# Shaping a nanobody against an Immunity protein 35 domain

The target is an Immunity protein 35 domain-containing protein from an Armatimonadota bacterium, or possibly just one domain of it. The binder is a nanobody, with three variable loops (CDR1, CDR2 and CDR3) on a supporting framework.

Target sequence: MDETSPAVVGPVFRVTVPVTEKAAYDAVAEYLAHRTQHMELVIHQKPEFGLWIYYYQSAKYLRTHDISWALAGNGPILLDVTTGEAFLTGTAEPPAHYIAAYIRSRASKNGAVLGTDTMLGK

Starting nanobody: QVQLVESGGGLVQAGGSLRLSCAASGSLDNVLMKGWYRQAPGKERELVAAIFIDGSTDYADSVKGRFTISRDNAKNTVYLQMNSLKPEDTAVYYCNFNDLGFSGGLYVVVEYWGKGTPVTVSS

Here is the predicted structure of the unmutated complex.
Amino acid sequence: MDETSPAVVGPVFRVTVPVTEKAAYDAVAEYLAHRTQHMELVIHQKPEFGLWIYYYQSAKYLRTHDISWALAGNGPILLDVTTGEAFLTGTAEPPAHYIAAYIRSRASKNGAVLGTDTMLGK
Amino acid sequence: QVQLVESGGGLVQAGGSLRLSCAASGSLDNVLMKGWYRQAPGKERELVAAIFIDGSTDYADSVKGRFTISRDNAKNTVYLQMNSLKPEDTAVYYCNFNDLGFSGGLYVVVEYWGKGTPVTVSS
Repeated sequence: MDETSPAVVGPVFRVTVPVTEKAAYDAVAEYLAHRTQHMELVIHQKPEFGLWIYYYQSAKYLRTHDISWALAGNGPILLDVTTGEAFLTGTAEPPAHYIAAYIRSRASKNGAVLGTDTMLGK
Repeated sequence: QVQLVESGGGLVQAGGSLRLSCAASGSLDNVLMKGWYRQAPGKERELVAAIFIDGSTDYADSVKGRFTISRDNAKNTVYLQMNSLKPEDTAVYYCNFNDLGFSGGLYVVVEYWGKGTPVTVSS
């Protein structure tokens, strides 16, 4: 059992910082349009934990409830608003798993280098 | 448990108007679409109108220009304004919320349905 498996793949693209909701949404939508060969998608942008999280599914699946139109492998996209970098998640685990793994990975890298005044450097 | 409760149906003369309401009890995390479906006796259920999370809408051809879907996200409610009603609009109207859930390693639609509200349009 691999407890250190990479949680996310990427970055798969970057949005110019400072990131706006519209610029981020448009970049994600453009990326997904190419990835899905222009399938009609519904995309829901949610802010969580210093990230913008993009859940998505086929509009036709939503309208018809016919699972034959369902998009598979549609783990949410994570966009880090501080860097503008976007990452893919998987579907082997719940979304909270990938989000937490990303945040731990980012903190490990940044914490080792920076040390914050609020925690250690006072 | 989330429950959807429709209201606003009834008997109306052709050319009249009705406004349907549907409110959700409970919390839903990731609703991508809210919609109205209808089923007339002896017919298949059909989509009447949908409103997606981004505010875009979709209508059956038979109701375009006469029906308008709208929502109040703070109240977790969806509405259907039905104008210029015709006898062919007679059906039971069902509201539907489509939540995106994670189940068994998949991101699937979790369907929530109301029990339906009858609409009868007399000539």

The site on the target spans strands carrying Val42, His44, Tyr55 and Gln57, a helical stretch from Tyr61 to Arg63, and the nearby loop residue His65. It extends over two more loop segments, around Asn74 to Pro76 and Gly90 to Pro94, and on to Pro95.

Each round tests one or two replacements against the working design, the best one so far. Numbering runs sequentially along each chain, without an antibody scheme. All structures and binding outcomes here are computed predictions, and none comes from an experiment.

## Round 1: F102V

Q: What happens when F102V trades an aromatic ring in CDR3 for a small branched side chain?

A: Predicted binding is sharply reduced. The binder's Phe102 lies against the target's Thr91, Glu93, Pro94 and Pro95, and with valine the nanobody has no reliable placement. Aromatic rings stack well on prolines, and valine is probably too short to cover this patch.

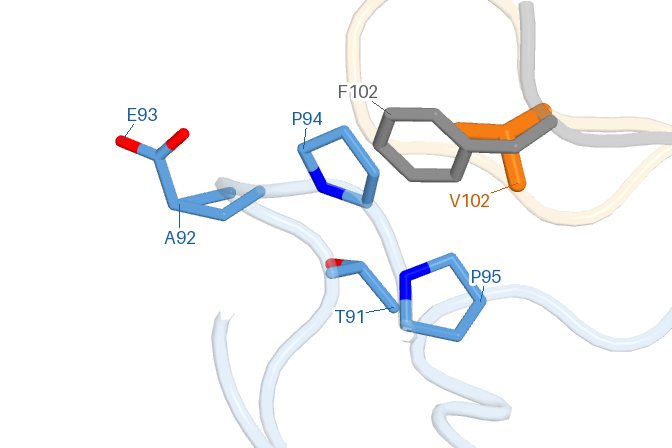
F102V, with the old side chain in gray, the new one in orange and target residues Thr91 to Pro95 in blue. These views use one predicted model apiece and draw its polar contacts as dashes; the text counts only contacts that most of the models share.

## Round 2: D58G

Q: How does the design respond to D58G, which removes an acidic side chain from CDR2?

A: It ranks far lower. The binder's Asp58 forms a salt bridge with the target's Arg63, which glycine cannot do. The modelled complex becomes uncertain, plausibly because that charge pairing is gone, though a looser backbone could also contribute.

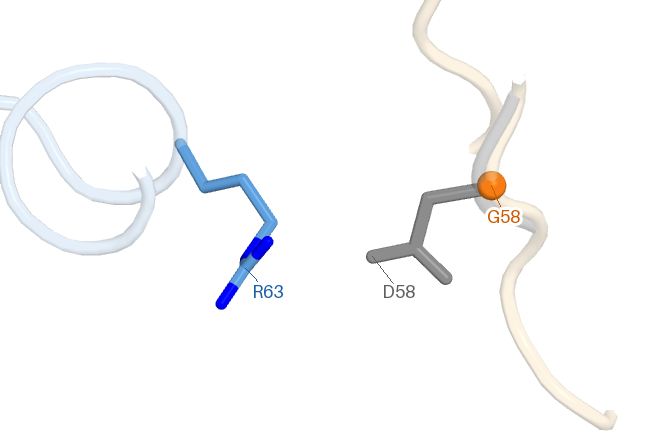
D58G beside target Arg63, with the variant overlaid on the earlier design's pose.

## Round 3: E111D

Q: E111D shortens a CDR3 side chain by one carbon and keeps its charge. What follows?

A: The variant comes out far behind in the prediction. The binder's Glu111 rests against the target's His65, while the aspartate version yields no dependable structure. One possibility is that it offers the histidine less nonpolar surface.

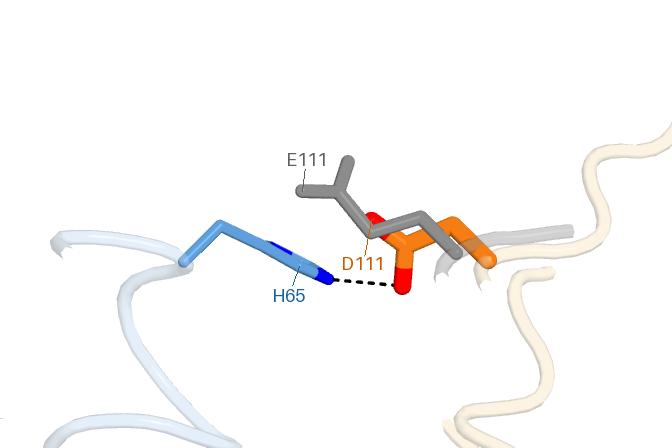
E111D next to target His65.

## Round 4: L100K

Q: What does L100K, a positive charge in place of a CDR3 leucine, do?

A: It is predicted to destabilize the complex severely. The binder's Leu100 sits against the target's Gln57, and with lysine no clear binding arrangement emerges. The cost of partly burying a charge is a likely cause.

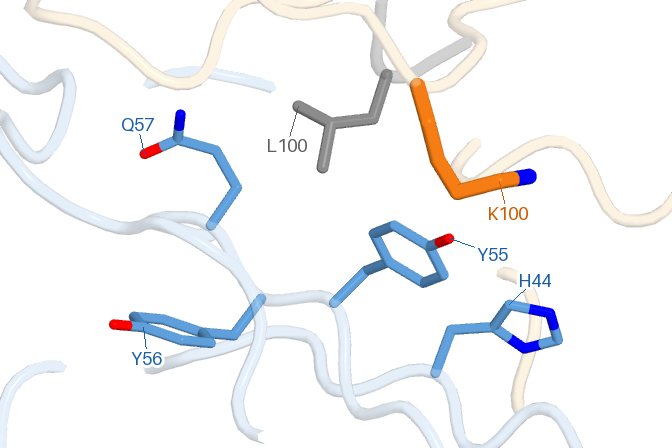
L100K with target His44, Tyr55, Tyr56 and Gln57.

## Round 5: E111P

Q: How does E111P, which exchanges the CDR3 glutamate for proline, fare?

A: Predicted binding is improved, and E111P enters the working design. Proline keeps the contact with the target's His65, while the binder's Asn98 shifts its packing from target Leu62 to His65. The negative charge appears dispensable. Proline's ring may supply the nonpolar surface that aspartate lacks, and may also steady the loop.

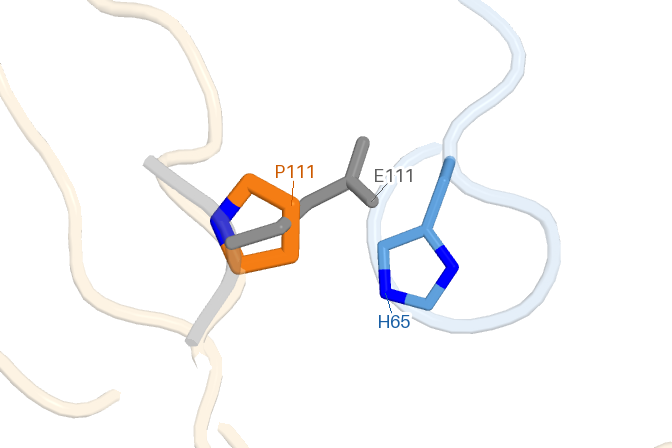
E111P next to target His65.

## Round 6: Y107W

Q: What comes of enlarging a CDR3 aromatic ring with Y107W?

A: The design ranks lower. The binder's Tyr107 nestles against the target's Asn74, Gly75, Pro76, Thr91 and Pro95. Tryptophan keeps the backbone hydrogen bond to target Gln57 and reaches Tyr55, but loses Gly75 and Thr91. The larger ring seems a poorer match for these loops.

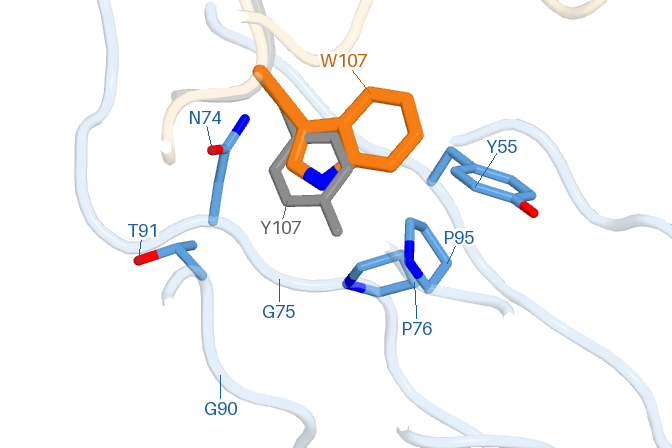
Y107W among target Tyr55, Asn74 to Pro76, Gly90, Thr91 and Pro95.

## Round 7: N30I

Q: N30I makes a polar CDR1 position hydrophobic. How does the prediction move?

A: Predicted binding is greatly reduced. The binder's Asn30 hydrogen-bonds to the target's His44 and touches Tyr55. Isoleucine touches both but cannot make that bond, and the neighbouring Asp29 loses its backbone hydrogen bond to target Lys46. Nonpolar contact apparently does not make up for these polar links.

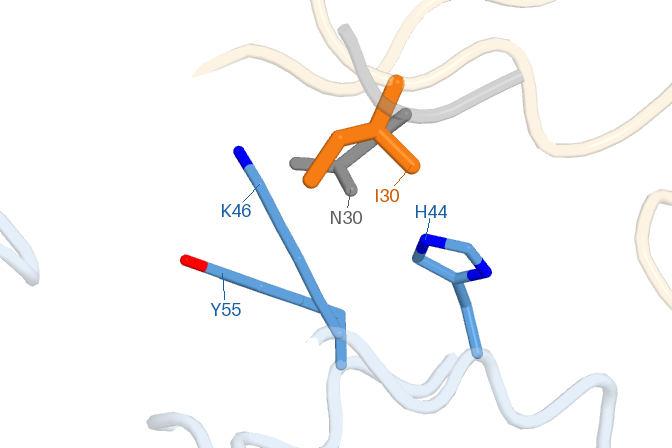
N30I with target His44, Lys46 and Tyr55.

## Round 8: G105V

Q: What if G105V gives a flexible CDR3 glycine a branched side chain?

A: The variant comes out ahead in the prediction, so G105V joins E111P in the working design. Both glycine and valine make a backbone hydrogen bond to the target's Thr91. Elsewhere, the binder's Leu100 gains contact with target Tyr55, and its Asn98 shifts back from packing against His65 to Leu62. Valine adds no contact of its own, so it may act by restricting the loop's shape.

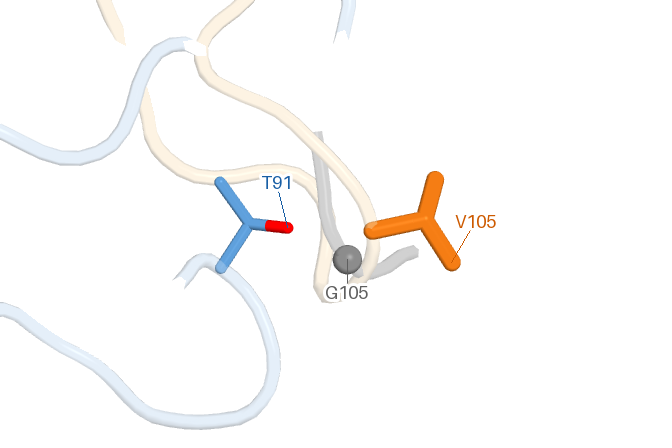
G105V beside target Thr91.

## Round 9: L32Y and L100Y

Q: What is the effect of two tyrosines, L32Y in CDR1 and L100Y in CDR3?

A: Together they are predicted to destabilize the complex strongly. The binder's Leu32 fits among the target's Val42, His44 and Leu62, while its Leu100 meets Tyr55 and Gln57. The variant cannot be placed with confidence. Crowding is plausible, but either replacement could be responsible.

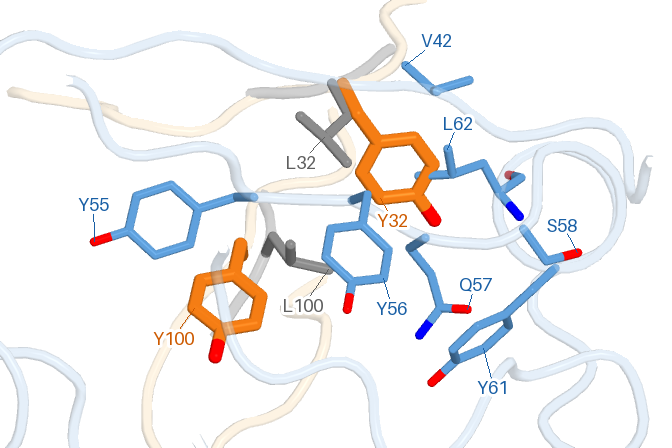
L32Y and L100Y overlaid on the earlier design's pose, with target Val42, Tyr55 to Ser58, Tyr61 and Leu62.

## Round 10: L32E

Q: Where does L32E, an acid in place of the CDR1 leucine, rank?

A: Far lower than the working design. Leucine's contacts with the target's Val42, His44 and Leu62 give way to an unresolved binding mode. A carboxylate probably gets little in return for shedding water between a valine and a leucine.

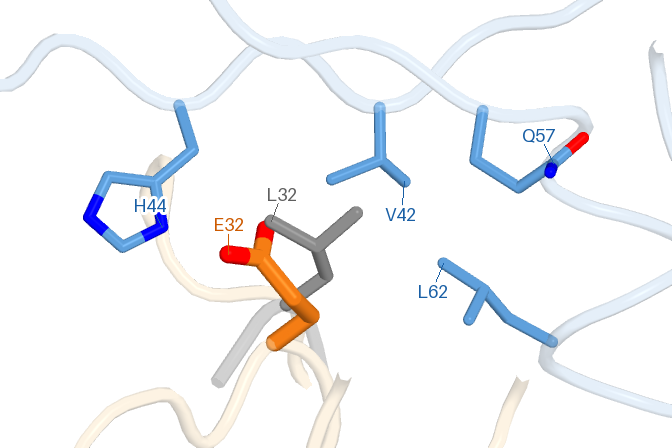
L32E with target Val42, His44, Gln57 and Leu62.

## Round 11: I53F

Q: I53F brings a new aromatic ring into CDR2. What is the result?

A: Predicted binding is heavily reduced. The binder's Ile53 leans on the target's His44, and phenylalanine keeps that contact while adding Gln45. The contacts do not explain the drop.

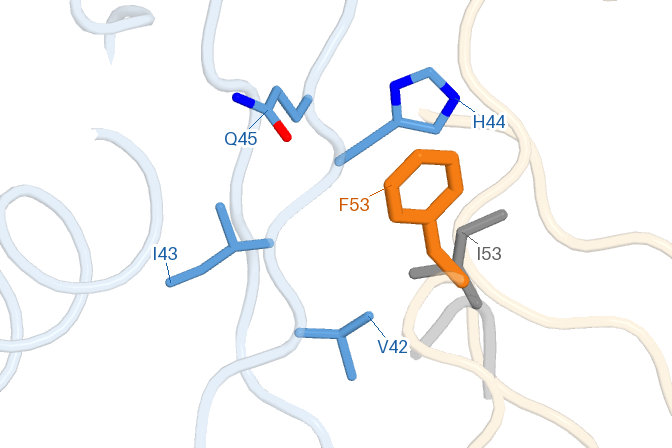
I53F alongside target Val42 to Gln45.

## Round 12: L32F and V105G

Q: How does L32F in CDR1 perform together with V105G, which restores the CDR3 glycine?

A: The pair finishes far behind in the prediction. The binder's Phe32 keeps leucine's partners and adds the target's Tyr55 and Tyr56. However, its Gly105 loses the hydrogen bond to target Thr91, and the packing gained in round 8 disappears. The reversal removes an earlier benefit, so the effect of phenylalanine alone is unknown.

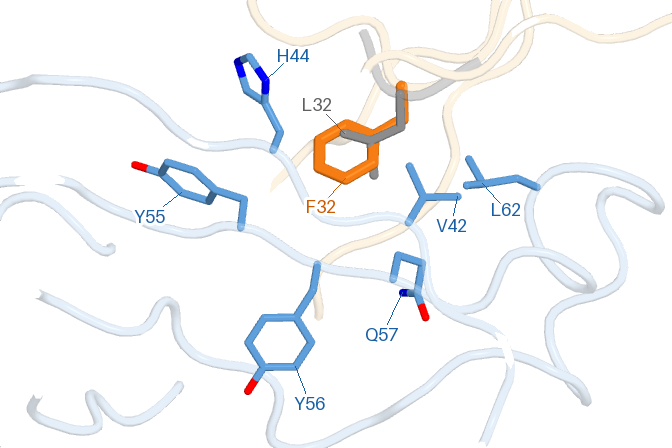
L32F among target Val42, His44, Tyr55 to Gln57 and Leu62.

## Round 13: L100I and V108Y

Q: What do two CDR3 replacements, L100I and V108Y, do in combination?

A: The design ranks lower. The binder's Ile100 only grazes the target's Gln57 and loses Tyr55, while its Tyr108 contacts Tyr61 just as valine does. The hydrogen bond from binder Asn30 to target His44 also goes. Isoleucine's different branching may spoil the fit, though the two replacements are not separated.

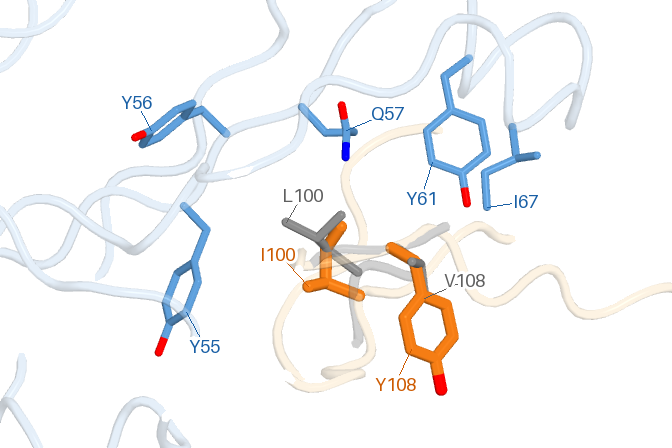
L100I and V108Y with target Tyr55 to Gln57, Tyr61 and Ile67.

## Round 14: N96Q and V109F

Q: N96Q and V109F each enlarge a CDR3 side chain. How does that play out?

A: Predicted binding is reduced by a wide margin. The binder's Asn96 hydrogen-bonds to the target's His65, and its Val109 lies against Tyr61 and Leu62, with a backbone hydrogen bond to Tyr61. The variant has no trustworthy docking arrangement, suggesting that at least one position lacks spare room.

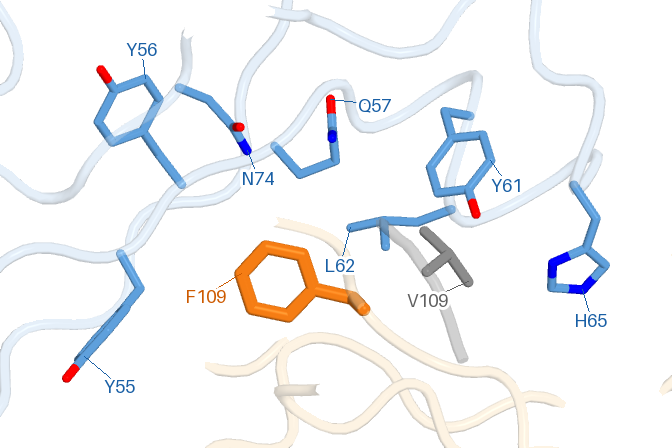
V109F with target Tyr55 to Gln57, Tyr61, Leu62, His65 and Asn74.

## Round 15: Y107H

Q: What happens with Y107H, a smaller and more polar ring in CDR3?

A: It is predicted to destabilize the complex greatly. Histidine retains the target's Pro76, Thr91 and Pro95 and the backbone hydrogen bond to Gln57. It loses Tyr55, Asn74 and Gly75, including a backbone hydrogen bond that tyrosine now makes to Asn74. It seems too small to span the site.

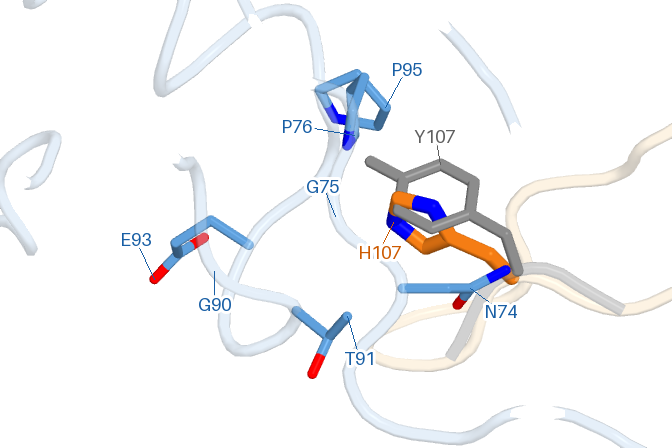
Y107H among target Asn74 to Pro76, Gly90, Thr91, Glu93 and Pro95.

## Round 16: D29T and Y107H

Q: How does Y107H fare when D29T also removes a charge from CDR1?

A: This variant ranks far lower than the working design and has no well-defined position on the target. The binder's Asp29 bonds to target Lys46 through backbone, a link threonine could in principle keep. Y107H alone causes a large drop, so little can be concluded about D29T.

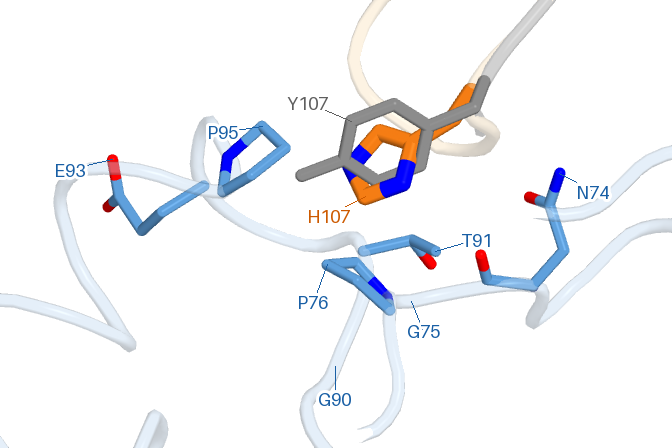
Y107H in the double variant, with target Asn74 to Pro76, Thr91 and Pro95.

## Round 17: D54N and F102Y

Q: What follows when D54N neutralizes a CDR2 acid and F102Y adds a hydroxyl in CDR3?

A: The pair is predicted to stabilize the complex, and both enter the working design. The binder's Tyr102 keeps phenylalanine's packing against the target's Thr91, Glu93 and Pro94, regains Pro95, and adds hydrogen bonds to the backbone of Thr91, Ala92 and Glu93. Binder position 54 only brushes target Tyr25, before and after. A hydroxyl suits exposed loop backbone and offers a plausible explanation, but neither replacement is tested alone.

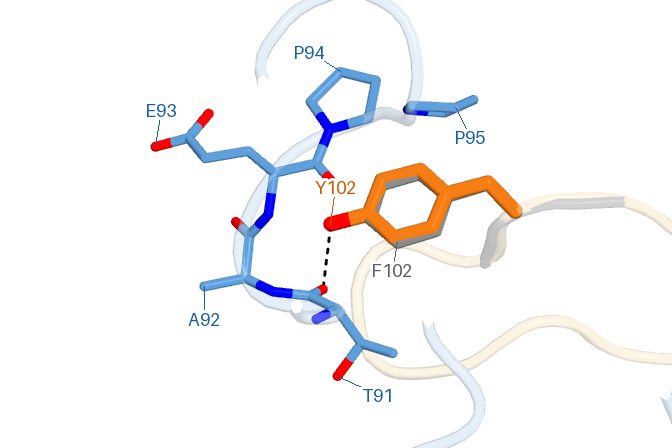
F102Y against target Thr91 to Pro95.

## Round 18: F52Y and Y107W

Q: Where does the design land with F52Y in CDR2 and Y107W in CDR3?

A: Predicted binding is essentially unchanged, and neither replacement is kept. The binder's Tyr52 still touches the target's Val42 and swaps packing against Arg63 for a hydrogen bond, while its Trp107 again loses Gly75 and Thr91. Binder Asp58 comes near the like-charged target Glu40, and binder Asn98 loses its hydrogen bond to the Leu62 backbone. F52Y may offset the tryptophan, but the working design has also changed since round 6.

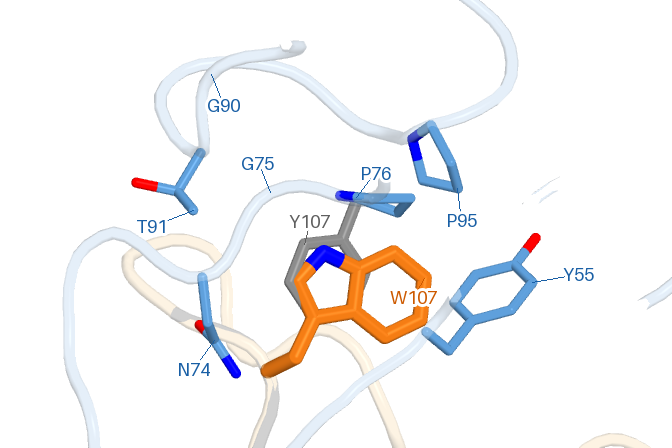
Y107W in the double variant, with target Tyr55, Asn74 to Pro76, Thr91 and Pro95.

## The final design

The best design overall comes from round 17 and carries D54N, F102Y, G105V and E111P. It ranks far higher than the starting nanobody, and its interface is predicted with confidence.

Final sequence: QVQLVESGGGLVQAGGSLRLSCAASGSLDNVLMKGWYRQAPGKERELVAAIFINGSTDYADSVKGRFTISRDNAKNTVYLQMNSLKPEDTAVYYCNFNDLGYSGVLYVVVPYWGKGTPVTVSS

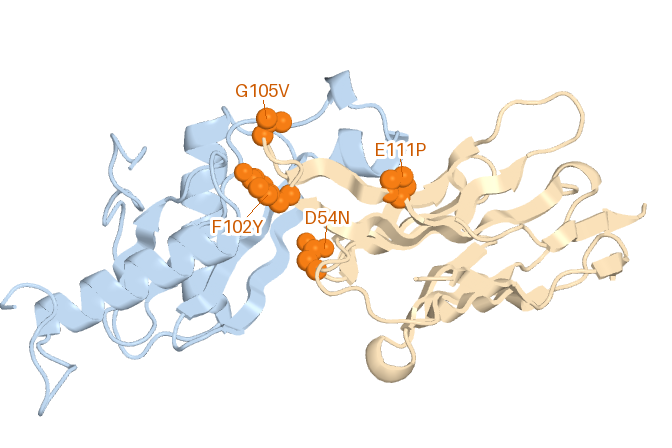
The final complex, with the target in pale blue, the binder in pale orange and the side chains that differ from the start as orange spheres.

## What this target wants from a binder

The predictions favor two CDR3 tyrosines against the target's proline-containing loops. Binder position 102 appears to need a ring, and the best design has one that also hydrogen-bonds to the target backbone from Thr91 to Glu93. At binder position 107, tyrosine ranks above tryptophan and far above histidine as single replacements.

Over the strands and helix, the predictions favor keeping the binder's medium-sized hydrophobic residues: Leu32, Ile53, Leu100 and Val109. They also favor its polar pairings, Asn30 with target His44, Asp58 with target Arg63 and Asn96 with target His65. The evidence for Asn96 and Val109 comes only from a joint replacement. Within CDR3, Val105 and Pro111 each improve predicted binding without gaining a partner of their own, perhaps by limiting loop motion.

The changes to avoid, by these predictions, are a charge in place of Leu32 or Leu100, a smaller side chain at 102 or 107, aspartate at 111, phenylalanine at 53, and loss of the polar side chains at 30 and 58. Extra bulk deserves caution even when it touches more of the target, since such variants can still rank far lower.